User: Which surface of the target does this nanobody cover? The target is methionine--tRNA ligase from the Patescibacteria group, possibly a single domain of it.

Target sequence: MVTHDDFKKIEIRVGEILSAERLEGSEKLLKLSVDLGEERPRQVIAGIAPFFLDPFVLVGKRCAFAANLEPRQILGEISEAMILAAASKQSLSLLEVGSAIPSGMLIR

Starting nanobody: QVQLQESGGGLVQAGDSLRLSCTTSGSIFSIFSMGWFRQAPGEEREFGASILGNGSADYADSVKGRFTISRDNAKNTVYLQMNSLKAEDTAVYYCAAAVQLKESPDDVRLYWGQGTQVTVSS

Predicted starting complex, target first:
């Protein structure tokens, strides 16, 4: 069981995808540049490539990101946040927010 | 082994319609996304449209409202209905699919067809 206090430790924030491309050496990973309302964008490595034949369709989408995870090294690249998605075997839905919501806004 | 086979290309006049199809065959556990890209002479291959198993579709701005992608999951087949064709739609159209292999379910591969020529004359 996770307590409410434990859950509150996770910061989920609105991020805008500024760029998206396939990660070299992987058929499952995308490399995203994400505006989380900070001085500079974060790099995010996400396992969603099979659902996006052209990753460019992601550019401009405003999505939910876990923003306070420890950075991870994945295939020589640093991932600085995690994109949130609902997925099944043949479907994926990113958790998107409306256009009036600024980058970096906390999702509670 | 996975193979993609396009059909339906040809020569048409501006304003005409054309329907492309592409069937994926081989050792398939499942197919995540299917779609169409196109390449005009001297140009880079560009995205046209893609579709997921639940019918969710994405389109390039240049084809929105004119092209419709659809998918028959039972036949592993994707279709591209192209209406109101213009000369700038002239290209080789390539089918693509992200396929989960039967023998290695953790393996997902991107496969491409050989291409089918679409020529739109004025």
């Amino acid at each position: 069981m996770v307590t409410h206090d434990d859950f509150k430790k996770i910061e989920i924030r609105v991020g805008e995808i500024l760029s998206a491309e396939r990660l070299e050496g992987s058929e499952k990973l995308l490399k995203l540049s994400v505006d989380l309302g900070e001085e500079r964008p974060r790099q995010v490595i996400a396992g969603i490539a099979p659902f996006f034949l052209d990753p460019f369709v992601l550019v401009g989408k405003r999505c939910a990101f876990a923003a306070n995870l420890e950075p991870r090294q994945i295939l020589g690249e640093i991932s600085e946040a995690m994109i949130l998605a609902a997925a099944s075997k043949q479907s994926l839905s990113l958790l998107e927010v409306g256009s009036a919501i600024p980058s970096g806004m906390l999702i509670r | 082994q996975v193979q993609l086979q396009e059909s339906g290309g040809g020569l048409v006049q501006a304003g005409d319609s054309l329907r492309l199809s592409c069937t994926t065959s081989g050792s398939i556990f499942s197919i995540f996304s299917m779609g169409w890209f196109r390449q005009a002479p001297g140009e880079e291959r560009e995205f046209g449209a893609s579709i997921l198993g639940n019918g969710s579709a994405d389109y390039a701005d240049s084809v929105k409202g004119r092209f419709t992608i659809s998918r028959d999951n039972a036949k592993n087949t994707v279709y591209l209905q192209m209406n109101s064709l213009k000369a700038e739609d002239t290209a080789v159209y390539y089918c693509a699919a992200a396929v989960q292999l039967k023998e290695s379910p953790d393996d997902v591969r991107l496969y491409w067809g050989q291409g089918t020529q679409v020529t739109v004359s004025s």

Reply: It covers a largely hydrophobic patch formed by target P50, F51, L53 and V57, flanked by polar loops carrying E27 and K28, and Q90 and S91. Numbering runs sequentially along each chain, not by an antibody scheme. All structures and binding outcomes here are predictions, with no experimental measurements behind them. Each variant alters the template, meaning the best nanobody so far.

User: Is S to W at position 33 an improvement over the starting design?

Reply: No, it's predicted to be a large step backward. Binder S33, in CDR1, hydrogen-bonds to the backbone of target P50 and sits against F51 and L53. The variant has no reliable binding geometry, perhaps because tryptophan is too large for this snug site.

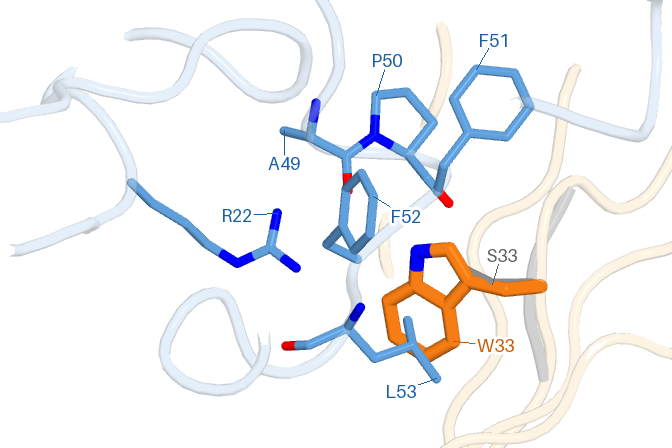
S to W at position 33, overlaid on the template's pose, with the old side chain gray, the new one orange and target residues, including P50, F51 and L53, blue. Dashes in these pictures mark polar contacts in a single prediction; the discussion ignores those that don't recur across predictions.

User: Estimate the combined effect of I to Q at position 31, F to I at 32, R to H at 109 and L to D at 110.

Reply: It likely impairs binding severely. In the template, binder F32 rests on target P50 and F51, I31 grazes target Q90, and R109 and L110 contact target E27. The variant cannot be placed with confidence. Losing the aromatic ring or bringing an acid near E27 could hurt, but no substitution is isolated.

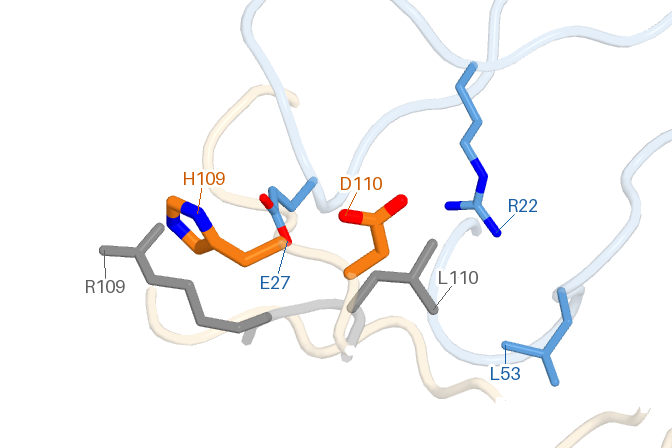
L to D at position 110 and R to H at 109, overlaid on the template's pose near target R22, E27 and L53.

User: Report the expected outcome of D to E at position 107.

Reply: Binding is likely improved, and this variant becomes the template. Neither acid at this CDR3 position contacts the target consistently, and binder L110 loses its backbone hydrogen bond to target E27. The contacts don't explain the gain.

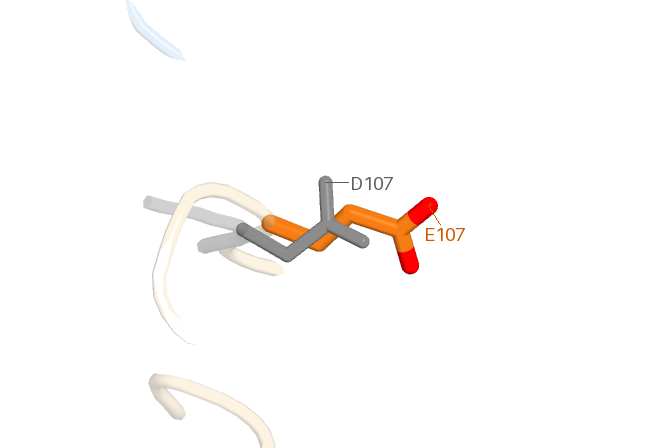
D to E at position 107, with no target residue close enough to draw.

User: Is a variant with S to R at position 30, F to Y at 32, S to A at 33 and S to F at 50 an improvement?

Reply: No, predicted binding is far worse, and no dependable complex emerges. Binder S30 only brushes target Q90, but F32, S33 and S50 cover target P50, F51 and L53 between them. Alanine removes the hydroxyl at 33, and phenylalanine at 50 may crowd target L53, though the individual effects can't be separated.

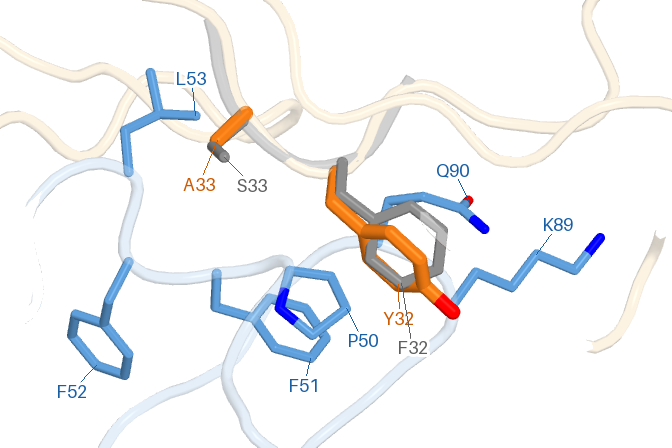
F to Y at position 32 and S to A at 33, overlaid on the template's pose near target P50, F51 and L53.

User: Does A to F at position 96 improve, impair or maintain binding?

Reply: It likely impairs it greatly. Binder A96, at the base of CDR3, lies just within reach of target L53. The variant's placement is uncertain, so it is only an inference that a large ring fits poorly there.

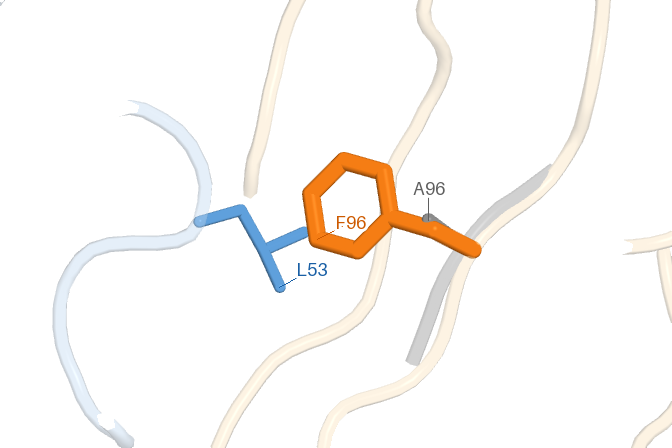
A to F at position 96, overlaid on the template's pose beside target L53.

User: What is expected of S to K at position 33?

Reply: Binding is likely much impaired, with no convincing docked arrangement. Lysine, like tryptophan, is far larger than serine, which suggests that the site against target P50, F51 and L53 needs a short side chain.

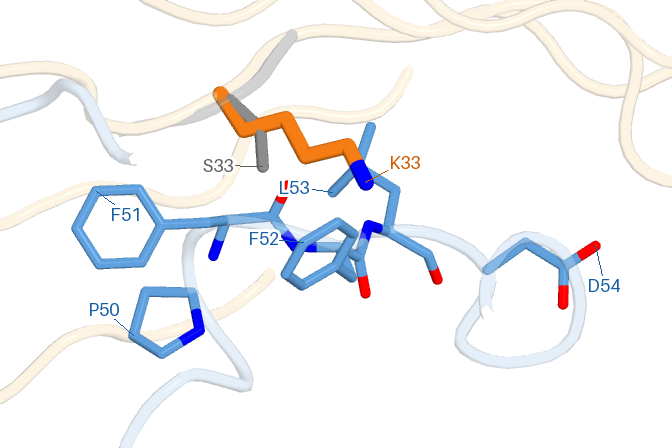
S to K at position 33, overlaid on the template's pose near target P50, F51 and L53.

User: Is L to I at position 52 an improvement over the template?

Reply: Yes, a predicted improvement, and it is carried forward. Binder L52, in CDR2, packs against target F51. Isoleucine keeps that contact and adds target S91 and L92, while binder F32 gains contact with target K89. Branching closer to the backbone seems to fit this surface better without sacrificing hydrophobicity.

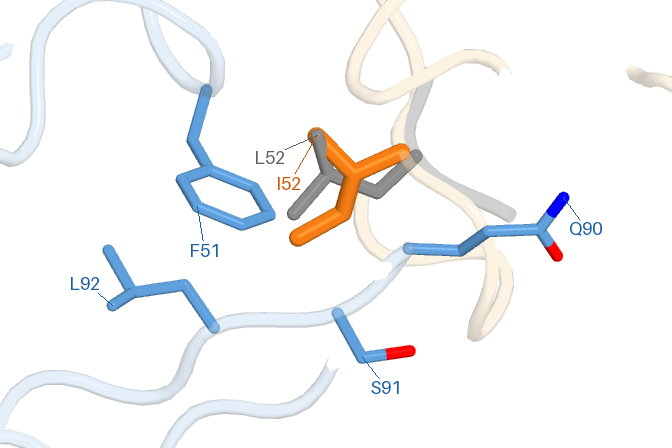
L to I at position 52, with target F51, Q90, S91 and L92.

User: Estimate the effect of S to N at position 50, I to D at 52, V to M at 108 and R to S at 109.

Reply: Together they likely impair binding heavily. Binder N50 adds a hydrogen bond to the backbone of target L53, M108 keeps valine's contacts with target K28 and P50, and S109 grazes target E27. However, binder D52 only skims target F51, S91 and L92, where isoleucine packs. A charge on that hydrophobic surface is a plausible cause, though not an isolated one.

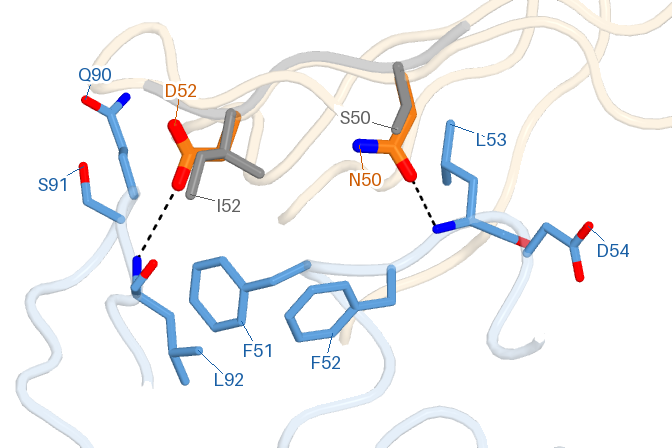
I to D at position 52 and S to N at 50, with target F51, L53, S91 and L92.

User: Report the expected outcome of S to R at position 30, G to D at 53, A to T at 98 and R to K at 109.

Reply: Binding is likely far below the template's. Binder R30 now lies against target Q90, T98 adds a hydrogen bond to the backbone of target P50, and K109 brushes target E27. But binder D53 merely touches target Q90, where glycine makes a backbone-to-backbone hydrogen bond. Binder F29 and F32 also lose target K89, and I52 loses target S91. The fit along that loop may be disturbed.

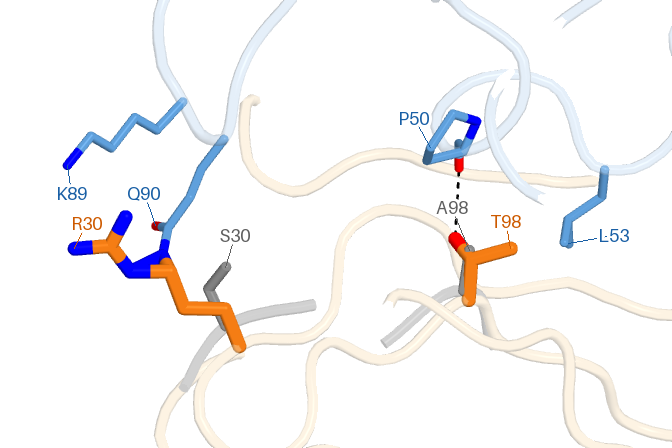
S to R at position 30 and A to T at 98, with target P50, L53, K89 and Q90.

User: Is A to P at position 97 an improvement?

Reply: No, it's a large predicted step backward, leaving the binding mode unresolved. Binder A97 hardly meets target L53, so the damage may be structural: proline removes a backbone hydrogen-bond donor and could distort the base of CDR3.

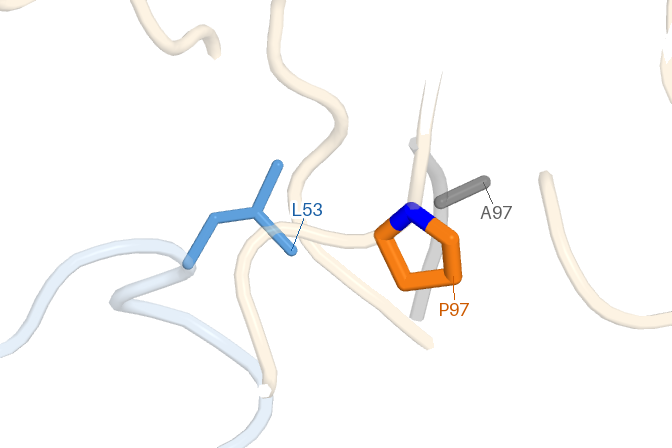
A to P at position 97, overlaid on the template's pose beside target L53.

User: Estimate the effect of F to Y at position 29, S to I at 30, Q to T at 100 and L to S at 110.

Reply: This likely improves binding, and all four enter the template. Binder Y29 hydrogen-bonds to target K89, where phenylalanine only packs, and I30 settles against the same lysine, which serine just grazes. Binder T100 gives up a faint contact with that residue, while S110 trades a faint one with target L53 for a hydrogen bond to E27. Elsewhere, binder R71 gains a hydrogen bond to target Q90, and V108 reaches target E27. Both flanking loops appear better engaged, but no single substitution can take the credit.

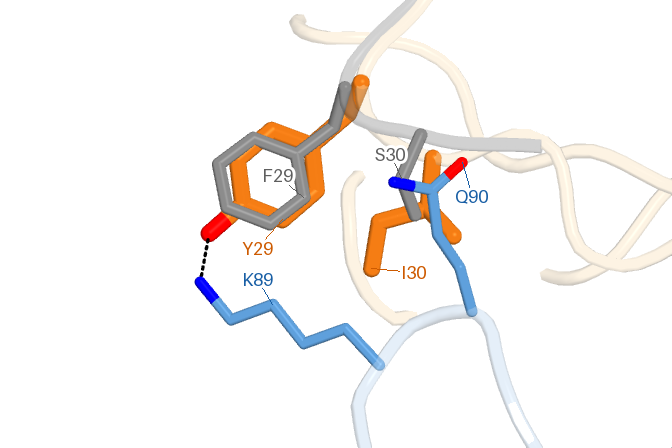
S to I at position 30 and F to Y at 29, with target K89 and Q90.

User: What is the expected outcome of S to K at position 110?

Reply: Binding is likely comparable, so the template keeps serine. Lysine loses the hydrogen bond to target E27 and puts a positive charge near target R22. Both look unfavorable, so this position seems fairly tolerant.

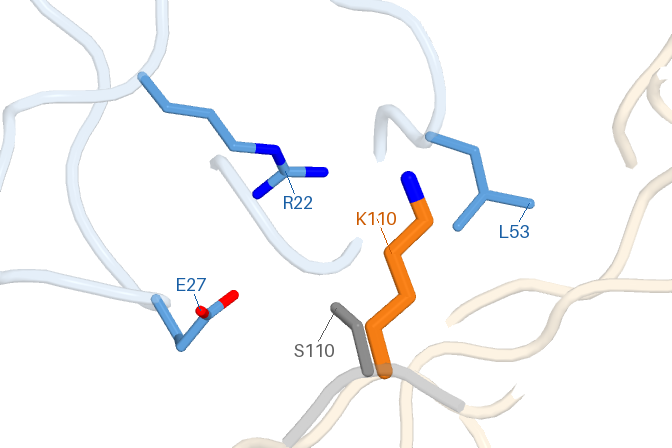
S to K at position 110, with target R22, E27 and L53.

User: Is A to L at position 98 an improvement?

Reply: No, it's predicted to be on par, and alanine stays. Binder A98 rests on target P50. Leucine also reaches target L53, but binder S33 loses its own contact there, so the gain and loss may cancel.

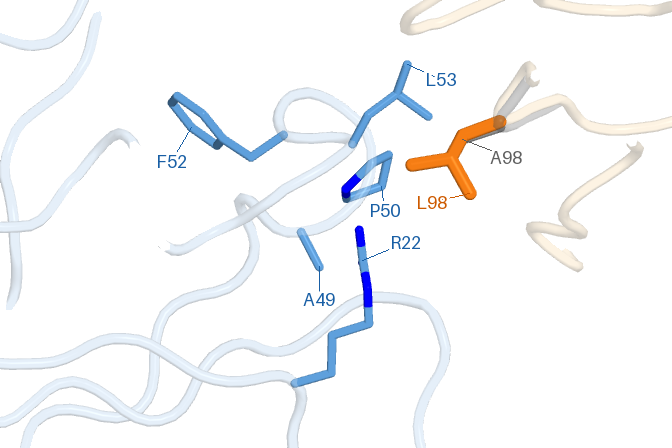
A to L at position 98, with target residues including P50 and L53.

User: Does S to N at position 50, on its own, improve, impair or maintain binding?

Reply: It likely maintains it, and the template is unchanged. Asparagine keeps serine's contact with target L53 and adds hydrogen bonds to the backbones of target F51 and L53. These may only repay the cost of stripping water from the amide. The result also suggests that N50 is not the main problem in the earlier variant containing it.

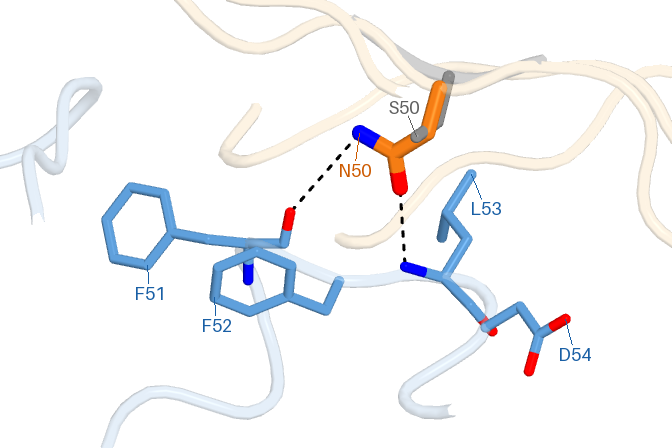
S to N at position 50, with target F51, F52, L53 and D54.

User: Report the expected outcome of Y to L at position 29, F to E at 32, D to E at 58 and S to D at 110.

Reply: Binding is likely severely impaired, with no trustworthy placement. The binder loses the hydroxyls of Y29 and S110, which bond to target K89 and E27 respectively, and lengthens the acid beside target V57. It also swaps the F32 ring, which covers target P50, F51 and K89, for a charge. That swap looks costly, but its share is unknown.

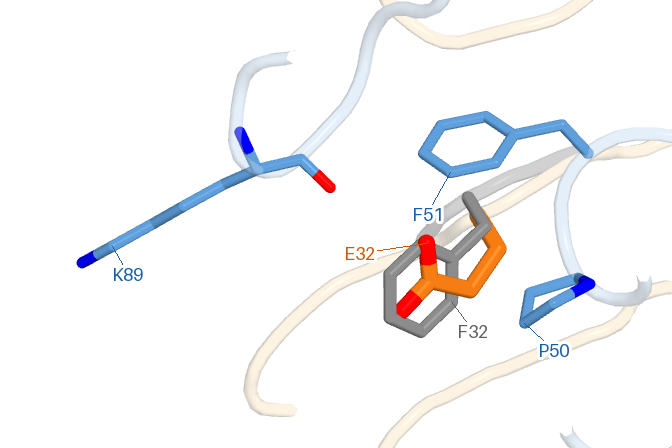
F to E at position 32, overlaid on the template's pose near target P50, F51 and K89.

User: Is a variant with I to N at position 31, D to F at 58, A to Y at 96 and S to R at 110 an improvement?

Reply: No, it's a predicted step backward. Binder N31 still grazes target Q90, F58 adds target F52 to the V57 contact, and Y96 packs against target L53, so a ring can be accommodated there. Binder R110 forms a salt bridge with target E27 and bonds to its backbone, but presses against the positively charged target R22. Meanwhile, binder I52 loses target S91, and R71 loses its bond to target Q90. Repulsion and those losses may outweigh the new contacts.

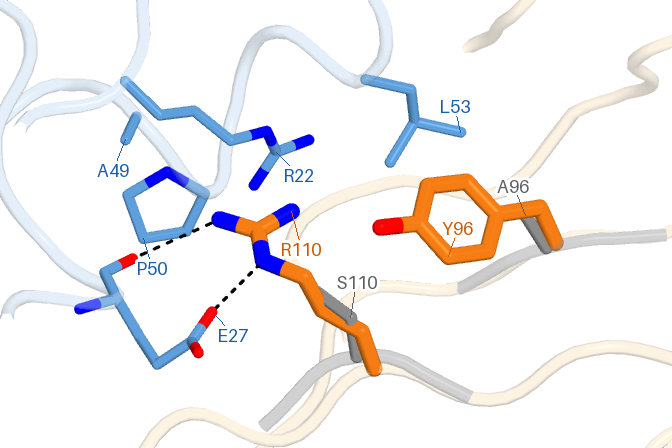
S to R at position 110 and A to Y at 96, with target residues including R22, E27 and L53.

User: Estimate the effect of G to D at position 35.

Reply: It likely impairs binding sharply. Binder G35 scarcely meets target L53. Aspartate packs against that leucine, but binder S33 and S50 both lose contact with it, and I52 loses target S91. Glycine probably leaves room for the leucine, which a charged side chain takes away.

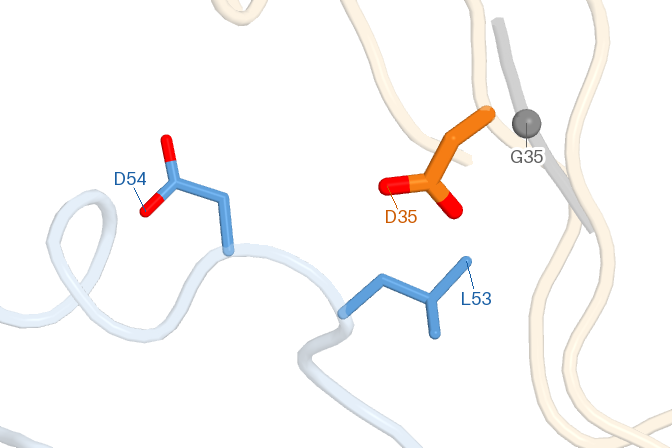
G to D at position 35, with target L53 and D54.

User: Which design is best overall?

Reply: It is the template with F to Y at position 29, S to I at 30, L to I at 52, Q to T at 100, D to E at 107 and L to S at 110. It is predicted to bind far better than the starting nanobody, with a confidently modelled interface.

Final sequence: QVQLQESGGGLVQAGDSLRLSCTTSGSIYIIFSMGWFRQAPGEEREFGASIIGNGSADYADSVKGRFTISRDNAKNTVYLQMNSLKAEDTAVYYCAAAVTLKESPDEVRSYWGQGTQVTVSS

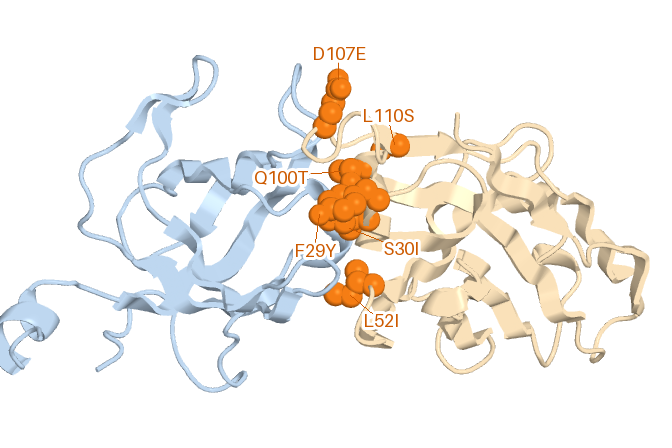
The final complex, with the target pale blue, the binder pale orange and side chains that differ from the start as orange spheres.

User: What does this target want from a binder?

Reply: The predictions favor close hydrophobic cover of target P50 and F51 by an aromatic binder F32, a branched I52 and a compact V108. Around target L53, they favor small residues at binder positions 33, 35, 50 and 96. The binder's framework rings F37 and F47 cover target L53 and V57 respectively.

At the edges, they favor hydrogen bonds: binder Y29 to target K89, with I30 packed alongside; binder G53 and R71 to target Q90; binder S110 to target E27; and the backbone of binder D106 to target K28. Glutamate is preferred at binder position 107, for reasons the contacts don't reveal.

On the binder, they argue against bulk at 33, aspartate at 35, phenylalanine at 96 and proline at 97, and less directly against acids at 32, 52 and 53. Extra contacts alone don't ensure better predicted binding, especially when they displace existing ones.